# Nanobody edits along the N-terminal strand of a Bifidobacterium nucleotidyltransferase

An asparagine marks the point where the N-terminal strand turns into a helix in the target, a nucleotidyltransferase family protein from Bifidobacterium. The starting nanobody runs its CDR3 loop along this strand, pairing backbone with backbone, while its framework meets the adjoining surface.

Target sequence: MTIKLDNGKLASIVKQYGVAELYVFGSVARDEALPDSDVDLLYRLKPGATLGMLSRQQLIDDLQHLFGREVSLLSYDSLIRHAQKSRASRMFLEHITPDLIRIV

Starting nanobody: QVQLQESGGGLVQPGGSLRLSCAASGSISSIESMGWYRQAPGKQREQVATIASSGTTNYADSVKGRFTISRDNAKNTVYLQMNSLKPEDTAVYYCNALLTDSSGYLLLSWGQGTQVTVSS

This is the structural model for those sequences.
């Protein structure tokens, strides 16, 4: 079992920040995580929603409390935009896509 | 607690078929989605197919038209029908489930895996 989350707290967090989709990827998604591994998360906001730098840090903090572990948080839309301009970003997106697991 | 158990793996000739099963058991309130993933030697685990409680399915491009995922809600079981098997389908196949347990926790649970080997 790689994830155990209070579903009510998760629902509250995604509503508060306007998160439409949330994915786990990386070692947790591949069932290869060590006990102290970061949880790699990819998010997409609802249409019209925005997330400023302060709100993004607050979202990270809330997710860290929910998971009980350090969280690495990436924007899916930002990654797609960078993949259009950078070979490295495109290769990264292609690398993580097969292990994405949607949890919201 | 929740457990997933895969079965149905084995050795098969190219062009052959196998049917994998994965049963979820334990203190389950609802199953949001179930899926099949595979890991070939020296490679990372990758998605093969998923099925949501709505019946919506997704497939990896490499298996579309050859593999079919289905679920039996009464048995909390997901199946993977694998037809026209190729050597590159050789891998350990894992099932997972995203579910809500009886205590209201969202869990992502994995099975132990079943070996599929496609070899002449």
């Amino acid at each position: 079992m790689t994830i155990k989350l209070d579903n009510g707290k998760l629902a509250s967090i995604v509503k508060q920040y306007g998160v439409a989709e949330l994915y786990v990827f990386g070692s947790v998604a591949r069932d290869e995580a060590l006990p102290d591994s970061d949880v790699d998360l990819l998010y997409r906001l609802k249409p019209g929603a925005t997330l400023g730098m302060l709100s993004r840090q607050q979202l990270i903090d809330d997710l860290q409390h929910l998971f009980g572990r350090e969280v690495s948080l990436l924007s899916y839309d930002s990654l797609i935009r960078h993949a259009q301009k950078s070979r490295a970003s495109r290769m990264f997106l292609e690398h993580i896509t097969p292990d994405l697991i949607r949890i919201v | 607690q929740v457990q997933l158990q895969e079965s149905g793996g084995g050795l098969v000739q190219p062009g052959g078929s196998l049917r994998l099963s994965c049963a979820a058991s334990g203190s389950i309130s609802s199953i949001e989605s179930m899926g099949w993933y595979r890991q070939a030697p020296g490679k990372q685990r990758e998605q093969v197919a998923t099925i949501a409680s709505s019946g919506t399915t997704n497939y990896a491009d490499s298996v579309k038209g050859r593999f079919t995922i289905s679920r039996d809600n009464a048995k909390n079981t997901v199946y993977l029908q694998m037809n026209s098997l190729k050597p590159e389908d050789t891998a350990v196949y894992y099932c997972n489930a995203l579910l809500t347990d009886s205590s209201g926790y969202l869990l992502l649970s994995w099975g132990q895996g079943t070996q599929v080997t496609v070899s002449s």

All structures, and all gains, losses and neutral effects, are computational estimates rather than measurements. Numbering is sequential along each chain. Target residues are always labelled as such, and all others belong to the binder. Each mutant is built on the best design so far, and only improvements are carried forward.

## CDR3 side chains along the target strand

Binding is examined for histidine in place of Tyr105 and asparagine in place of Ser109, and the prediction is a large loss relative to the starting design. Tyr105 lies across target Lys4, Leu5 and Asp6, whereas Ser109 has no stable contact. The mutant cannot be placed reliably. A smaller, more polar ring may cover the strand poorly, although the edits are not separated.

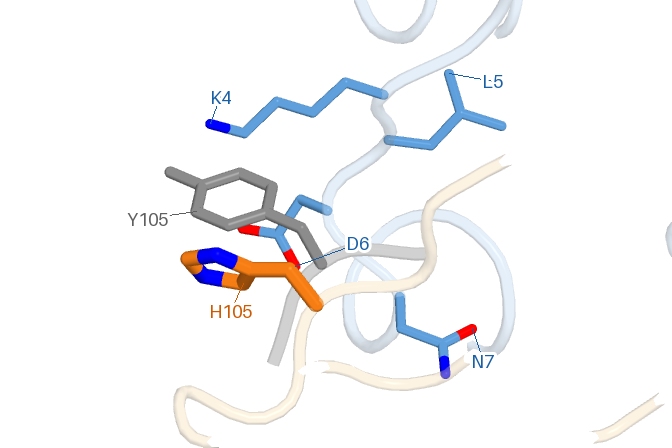
Histidine (orange) in place of Tyr105 (gray), overlaid on the earlier pose beside target Lys4, Leu5, Asp6 and Asn7 (blue). Only one of the repeated predictions is pictured each time, with dashes for its possible hydrogen bonds; the text follows the consensus of the predictions, so the two can differ.

With valine in place of Leu106 and glutamine in place of Leu108, the mutant is computed to underperform the starting design by far. These leucines form backbone hydrogen bonds with target Leu5 and Ile3, respectively. Leu106 also rests against target Leu5 and Asn7, and Leu108 against target Ile3 and Ile101. No dependable pose emerges, plausibly because the strand pairing needs this hydrophobic support.

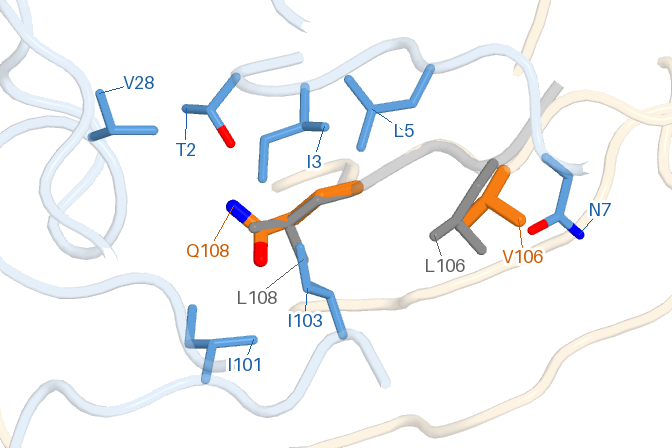
Valine in place of Leu106 and glutamine in place of Leu108, overlaid on the earlier pose near target Ile3, Leu5 and Ile101.

According to the prediction, the mutant with isoleucine in place of Asp101 and glycine in place of Leu107 binds far worse than the starting design. Asp101 has no consistent partner, but Leu107 leans on target Lys4. Glycine removes that side chain and may loosen the strand, though the mutant's pose is too uncertain to tell.

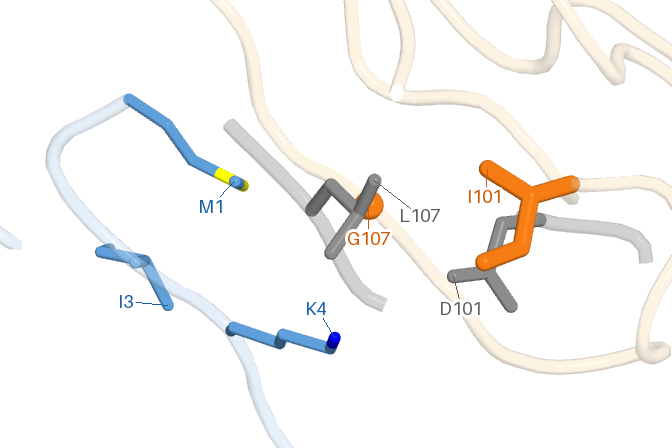
Glycine in place of Leu107 and isoleucine in place of Asp101, overlaid on the earlier pose near target Met1, Ile3 and Lys4.

For valine in place of Leu108 alone, the computed verdict is strongly unfavorable, and no reliable complex results. Valine is hydrophobic but shorter, and probably cannot fill the space between target Ile3 and Ile101 as leucine does.

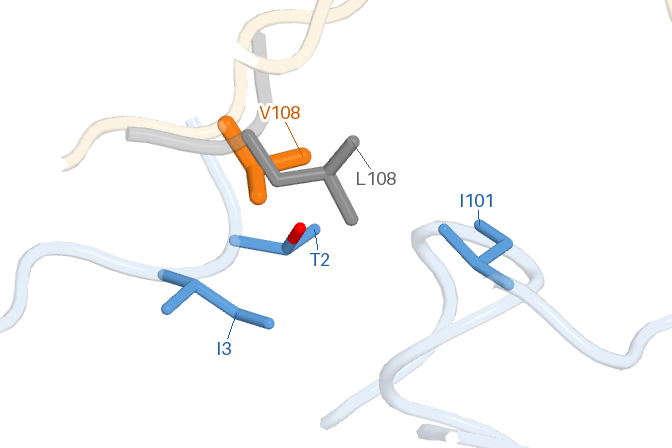
Valine in place of Leu108, overlaid on the earlier pose near target Thr2, Ile3 and Ile101.

## Around target Asn7 and Ile103

Should aspartate be put in place of Gly104, recognition of the target is predicted to improve. Glycine bonds to target Asn7 only through the backbone. Aspartate keeps that bond and adds another to the same residue, a likely source of the gain, since a carboxylate is a good hydrogen bond acceptor. Asp104 is carried forward.

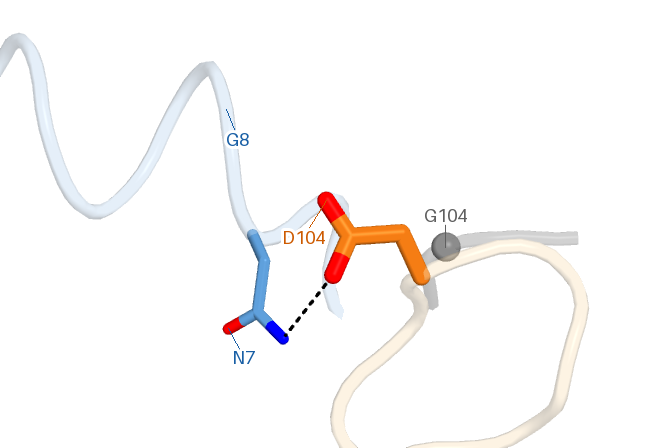
Aspartate in place of Gly104, beside target Asn7 and Gly8.

Binding is next examined for isoleucine in place of Leu106, and the modelled result is near parity with the best design so far. The backbone bond to target Leu5 persists, while packing moves from target Leu5 and Ile103 to target Asn7, against which Asp104 now also rests. These changes may offset each other, and Leu106 stays.

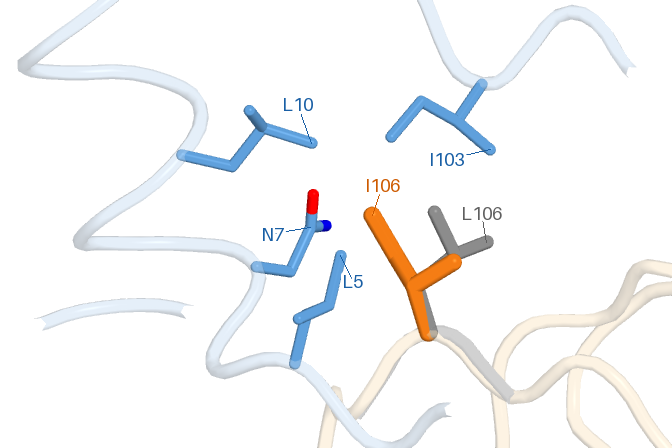
Isoleucine in place of Leu106, among target Leu5, Asn7, Leu10 and Ile103.

With valine in place of Leu98 and isoleucine in place of Thr100, the mutant is predicted to outperform the best design so far. Ile100 sits against target Asn7, which threonine only grazes, while Val98 eases away from target Ile103. In the framework, Tyr37 gains contact with target Ile101, and Arg45 loses its salt bridge to target Asp31. The added packing may outweigh the losses, but neither edit can be credited alone. Both are kept.

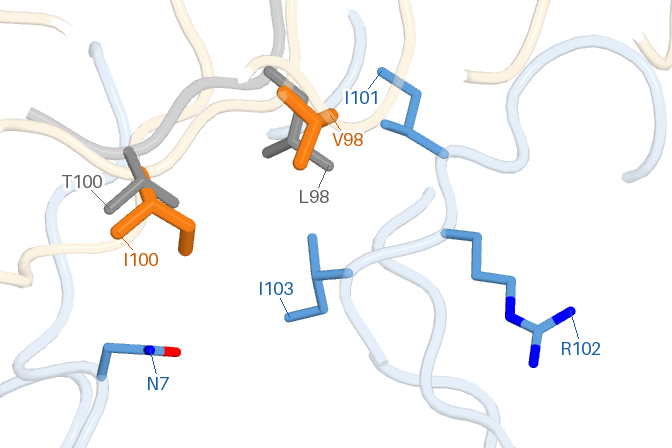
Valine in place of Leu98 and isoleucine in place of Thr100, near target Asn7, Ile101, Arg102 and Ile103.

The prediction for leucine in place of Val98 and arginine in place of Ile100 is far weaker binding. Leu98 regains its contact with target Ile103, but Arg100 merely brushes target Asn7. Asp104 settles against that asparagine, and Tyr37 leaves target Ile101. Because earlier designs tolerate Leu98, the long, charged arginine is the likelier cause.

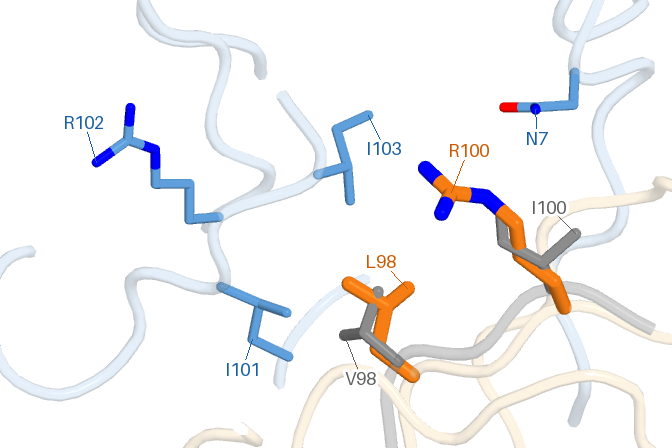
Leucine in place of Val98 and arginine in place of Ile100, near target Asn7, Ile101, Arg102 and Ile103.

For isoleucine in place of Leu106 and arginine in place of Ser109, the modelled verdict is strongly unfavorable. Ile106 trades target Ile103 for target Asn7 and Leu10, Asp104 gains packing against target Asn7, and Arg109 lies along target Thr2, which serine scarcely reaches. These contacts do not explain the loss. The earlier neutrality of Ile106 casts suspicion on arginine, although the background differs.

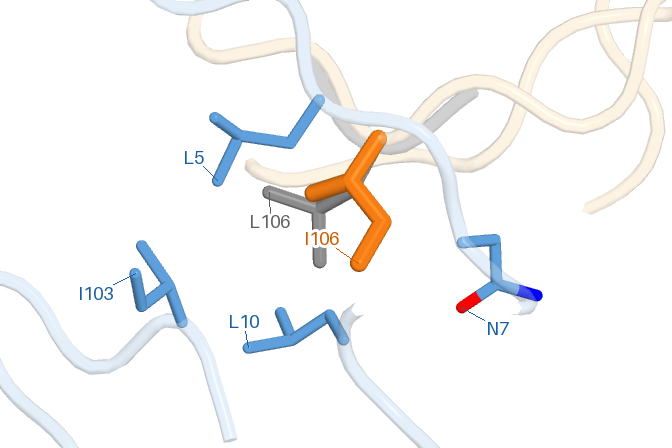
Isoleucine in place of Leu106, with target Leu5, Asn7, Leu10 and Ile103.

Should proline be put in place of Val98 and phenylalanine in place of Leu106, recognition is expected to deteriorate. Phe106 retains the backbone bond and spreads over target Leu5, Leu10 and Ile103, while Pro98 only skims target Ile101 and Arg102. Ser109 gains contact with target Thr2. Wider packing is not enough here, perhaps because proline, which lacks an amide hydrogen, disturbs the base of CDR3.

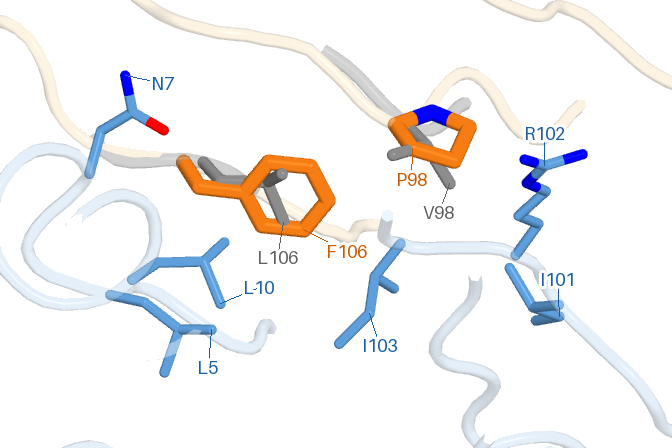
Phenylalanine in place of Leu106 and proline in place of Val98, near target Leu5, Leu10, Ile101 and Ile103.

## The paired strands and their flanks

Binding is examined for asparagine in place of Leu108, and the computed result is a large loss. The mutant finds no well-defined pose. A short polar amide is presumably a poor partner for the hydrocarbon side chains of target Ile3 and Ile101.

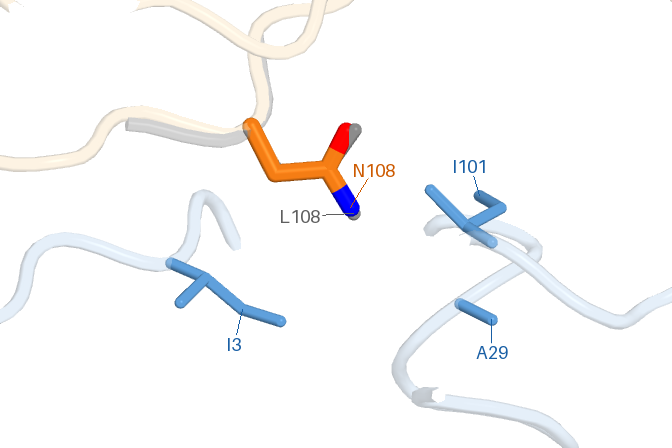
Asparagine in place of Leu108, overlaid on the earlier pose near target Ile3, Ala29 and Ile101.

With glutamate in place of Asp101 and glycine in place of Leu106, the mutant is predicted to fall far short of the best design so far. Asp101 hardly meets target Lys4, whereas Leu106 pairs with target Leu5 and covers target Ile103. The new pose is uncertain, but glycine's flexibility and missing side chain offer a plausible explanation.

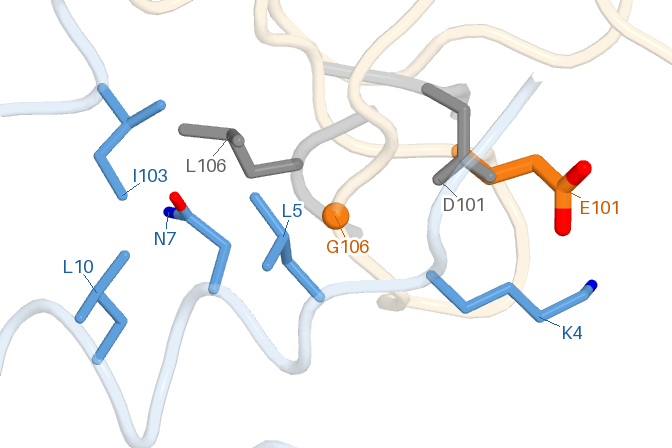
Glycine in place of Leu106 and glutamate in place of Asp101, near target Lys4, Leu5 and Ile103.

According to the prediction, the mutant with isoleucine in place of Asp104 and aspartate in place of Leu108 binds far worse. No trustworthy pose is obtained. Isoleucine cannot make aspartate's extra hydrogen bond to target Asn7, and burying a charge between target Ile3 and Ile101 is probably costly.

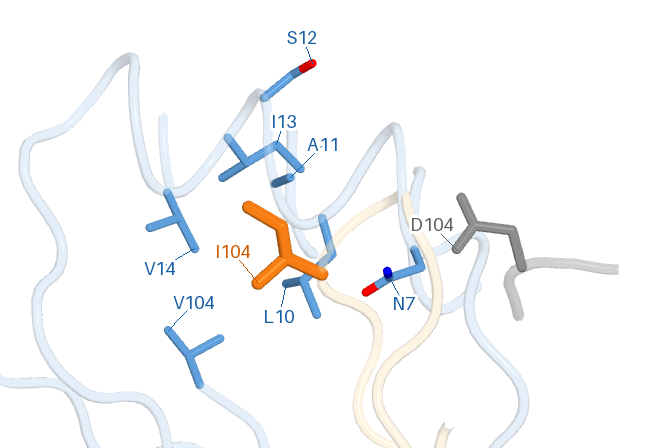
Isoleucine in place of Asp104, overlaid on the earlier pose near target Asn7, Leu10 and Ala11.

For lysine in place of Glu32 and leucine in place of Ser109, the computed verdict is favorable. In CDR1, Glu32 has no lasting contact, whereas Lys32 donates a hydrogen bond to the backbone of target Ile103. Leu109 exchanges serine's glancing contact with target Thr2 for nonpolar packing against target Met1. Either edit may supply the gain, and both are carried forward.

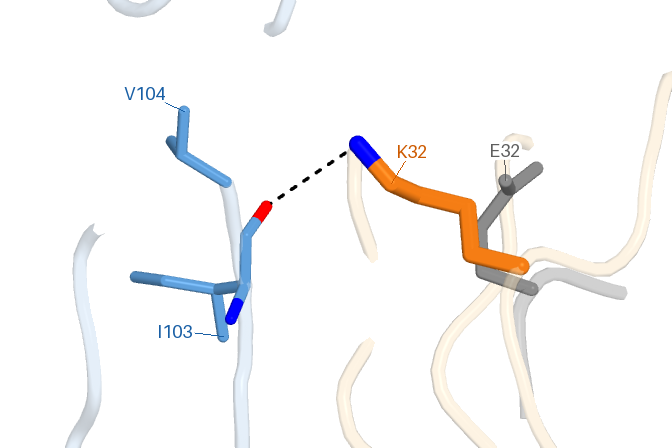
Lysine in place of Glu32, beside target Ile103 and Val104.

Should isoleucine be put in place of both Asp104 and Leu108, recognition is predicted to deteriorate. Ile104 keeps only the backbone bond to target Asn7. Ile108 still meets target Ile3 and Ile101 and reaches target Ile103, but loses a backbone bond to target Thr2. The lost bonds apparently outweigh the gains, which include a hydrogen bond from Gln44 to target His95 and contact between Leu106 and target Asn7.

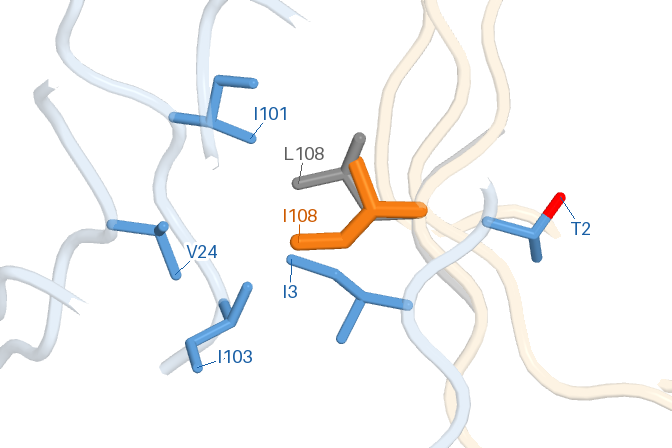
Isoleucine in place of Leu108, among target Thr2, Ile3, Ile101 and Ile103.

Binding is examined for leucine in place of Asp104 and phenylalanine in place of Leu108, and the modelled result is a large loss. The extra bond to target Asn7 and the backbone bond to target Thr2 again disappear, although Phe108 extends to target Val28 and Leu106 touches target Asn7. The bulky ring may distort the end of the strand pairing, but its effect is not isolated.

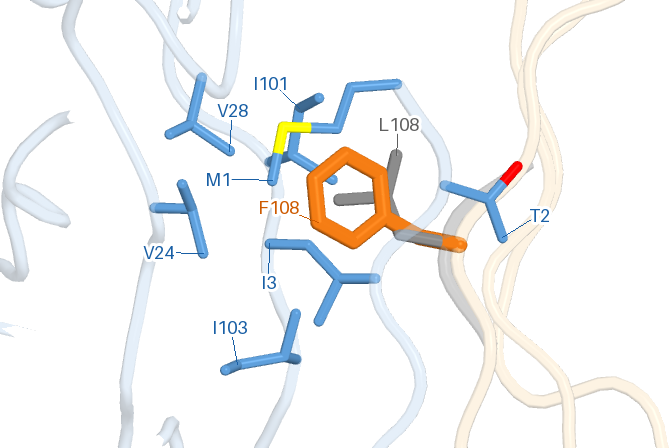
Phenylalanine in place of Leu108, among target Thr2, Ile3, Val28 and Ile101.

With serine in place of Asp104 and asparagine in place of Leu108, the mutant is computed to underperform the best design so far by a wide margin. The pose changes, and Ser104 pairs with target Leu5 instead of target Asn7. Asn108 retains only target Ile101, giving up the backbone bonds to target Thr2 and Ile3. This suggests that the original residues help hold the strands in register.

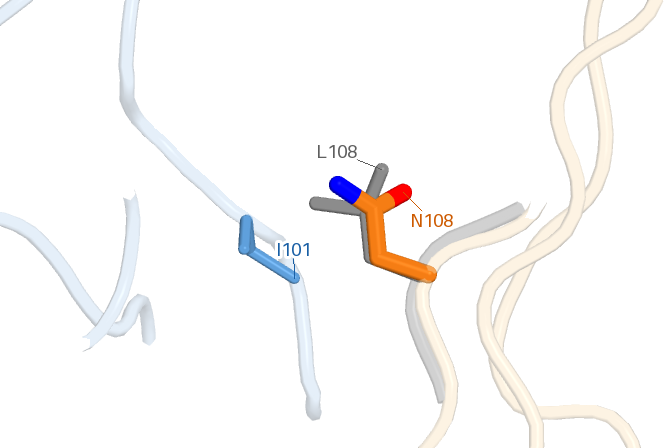
Asparagine in place of Leu108 beside target Ile101, with the earlier binder overlaid on the new pose.

## The whole interface

The best design overall carries Lys32, Val98, Ile100, Asp104 and Leu109. It is predicted to bind far better than the starting nanobody, with a confidently modelled interface.

Final nanobody: QVQLQESGGGLVQPGGSLRLSCAASGSISSIKSMGWYRQAPGKQREQVATIASSGTTNYADSVKGRFTISRDNAKNTVYLQMNSLKPEDTAVYYCNAVLIDSSDYLLLLWGQGTQVTVSS

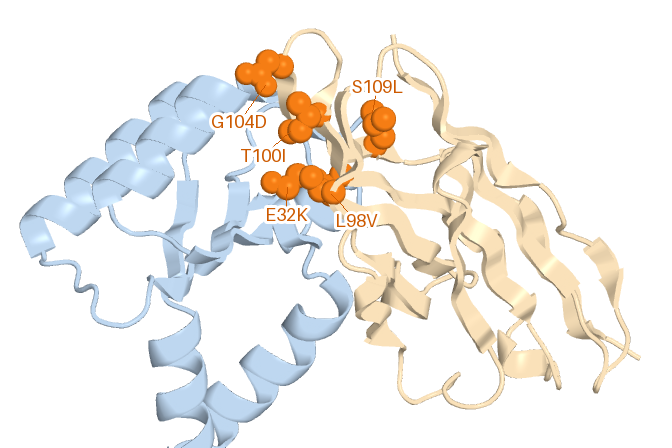
The final complex, with the target pale blue, the binder pale orange and the side chains that differ from the start as orange spheres.

The predictions favor a CDR3 strand whose backbone at positions 104, 106 and 108 pairs with target Asn7, Leu5, Ile3 and Thr2. Position 108 does best with leucine against target Ile3 and Ile101. Position 106 suits a sizeable aliphatic side chain, and position 104 an aspartate that adds a hydrogen bond to target Asn7. Tyr105 and Leu107 cover the strand around target Lys4. On the flanks, Val98 with Ile100, and Lys32 with Leu109, are favored as pairs.

The predictions disfavor a shorter or polar side chain at position 108. Less certainly, because these edits come in pairs, they also argue against isoleucine or phenylalanine at 108, nonpolar replacements for Asp104, glycine at 106 or 107, histidine at 105, proline at 98, and arginine at 100 or 109.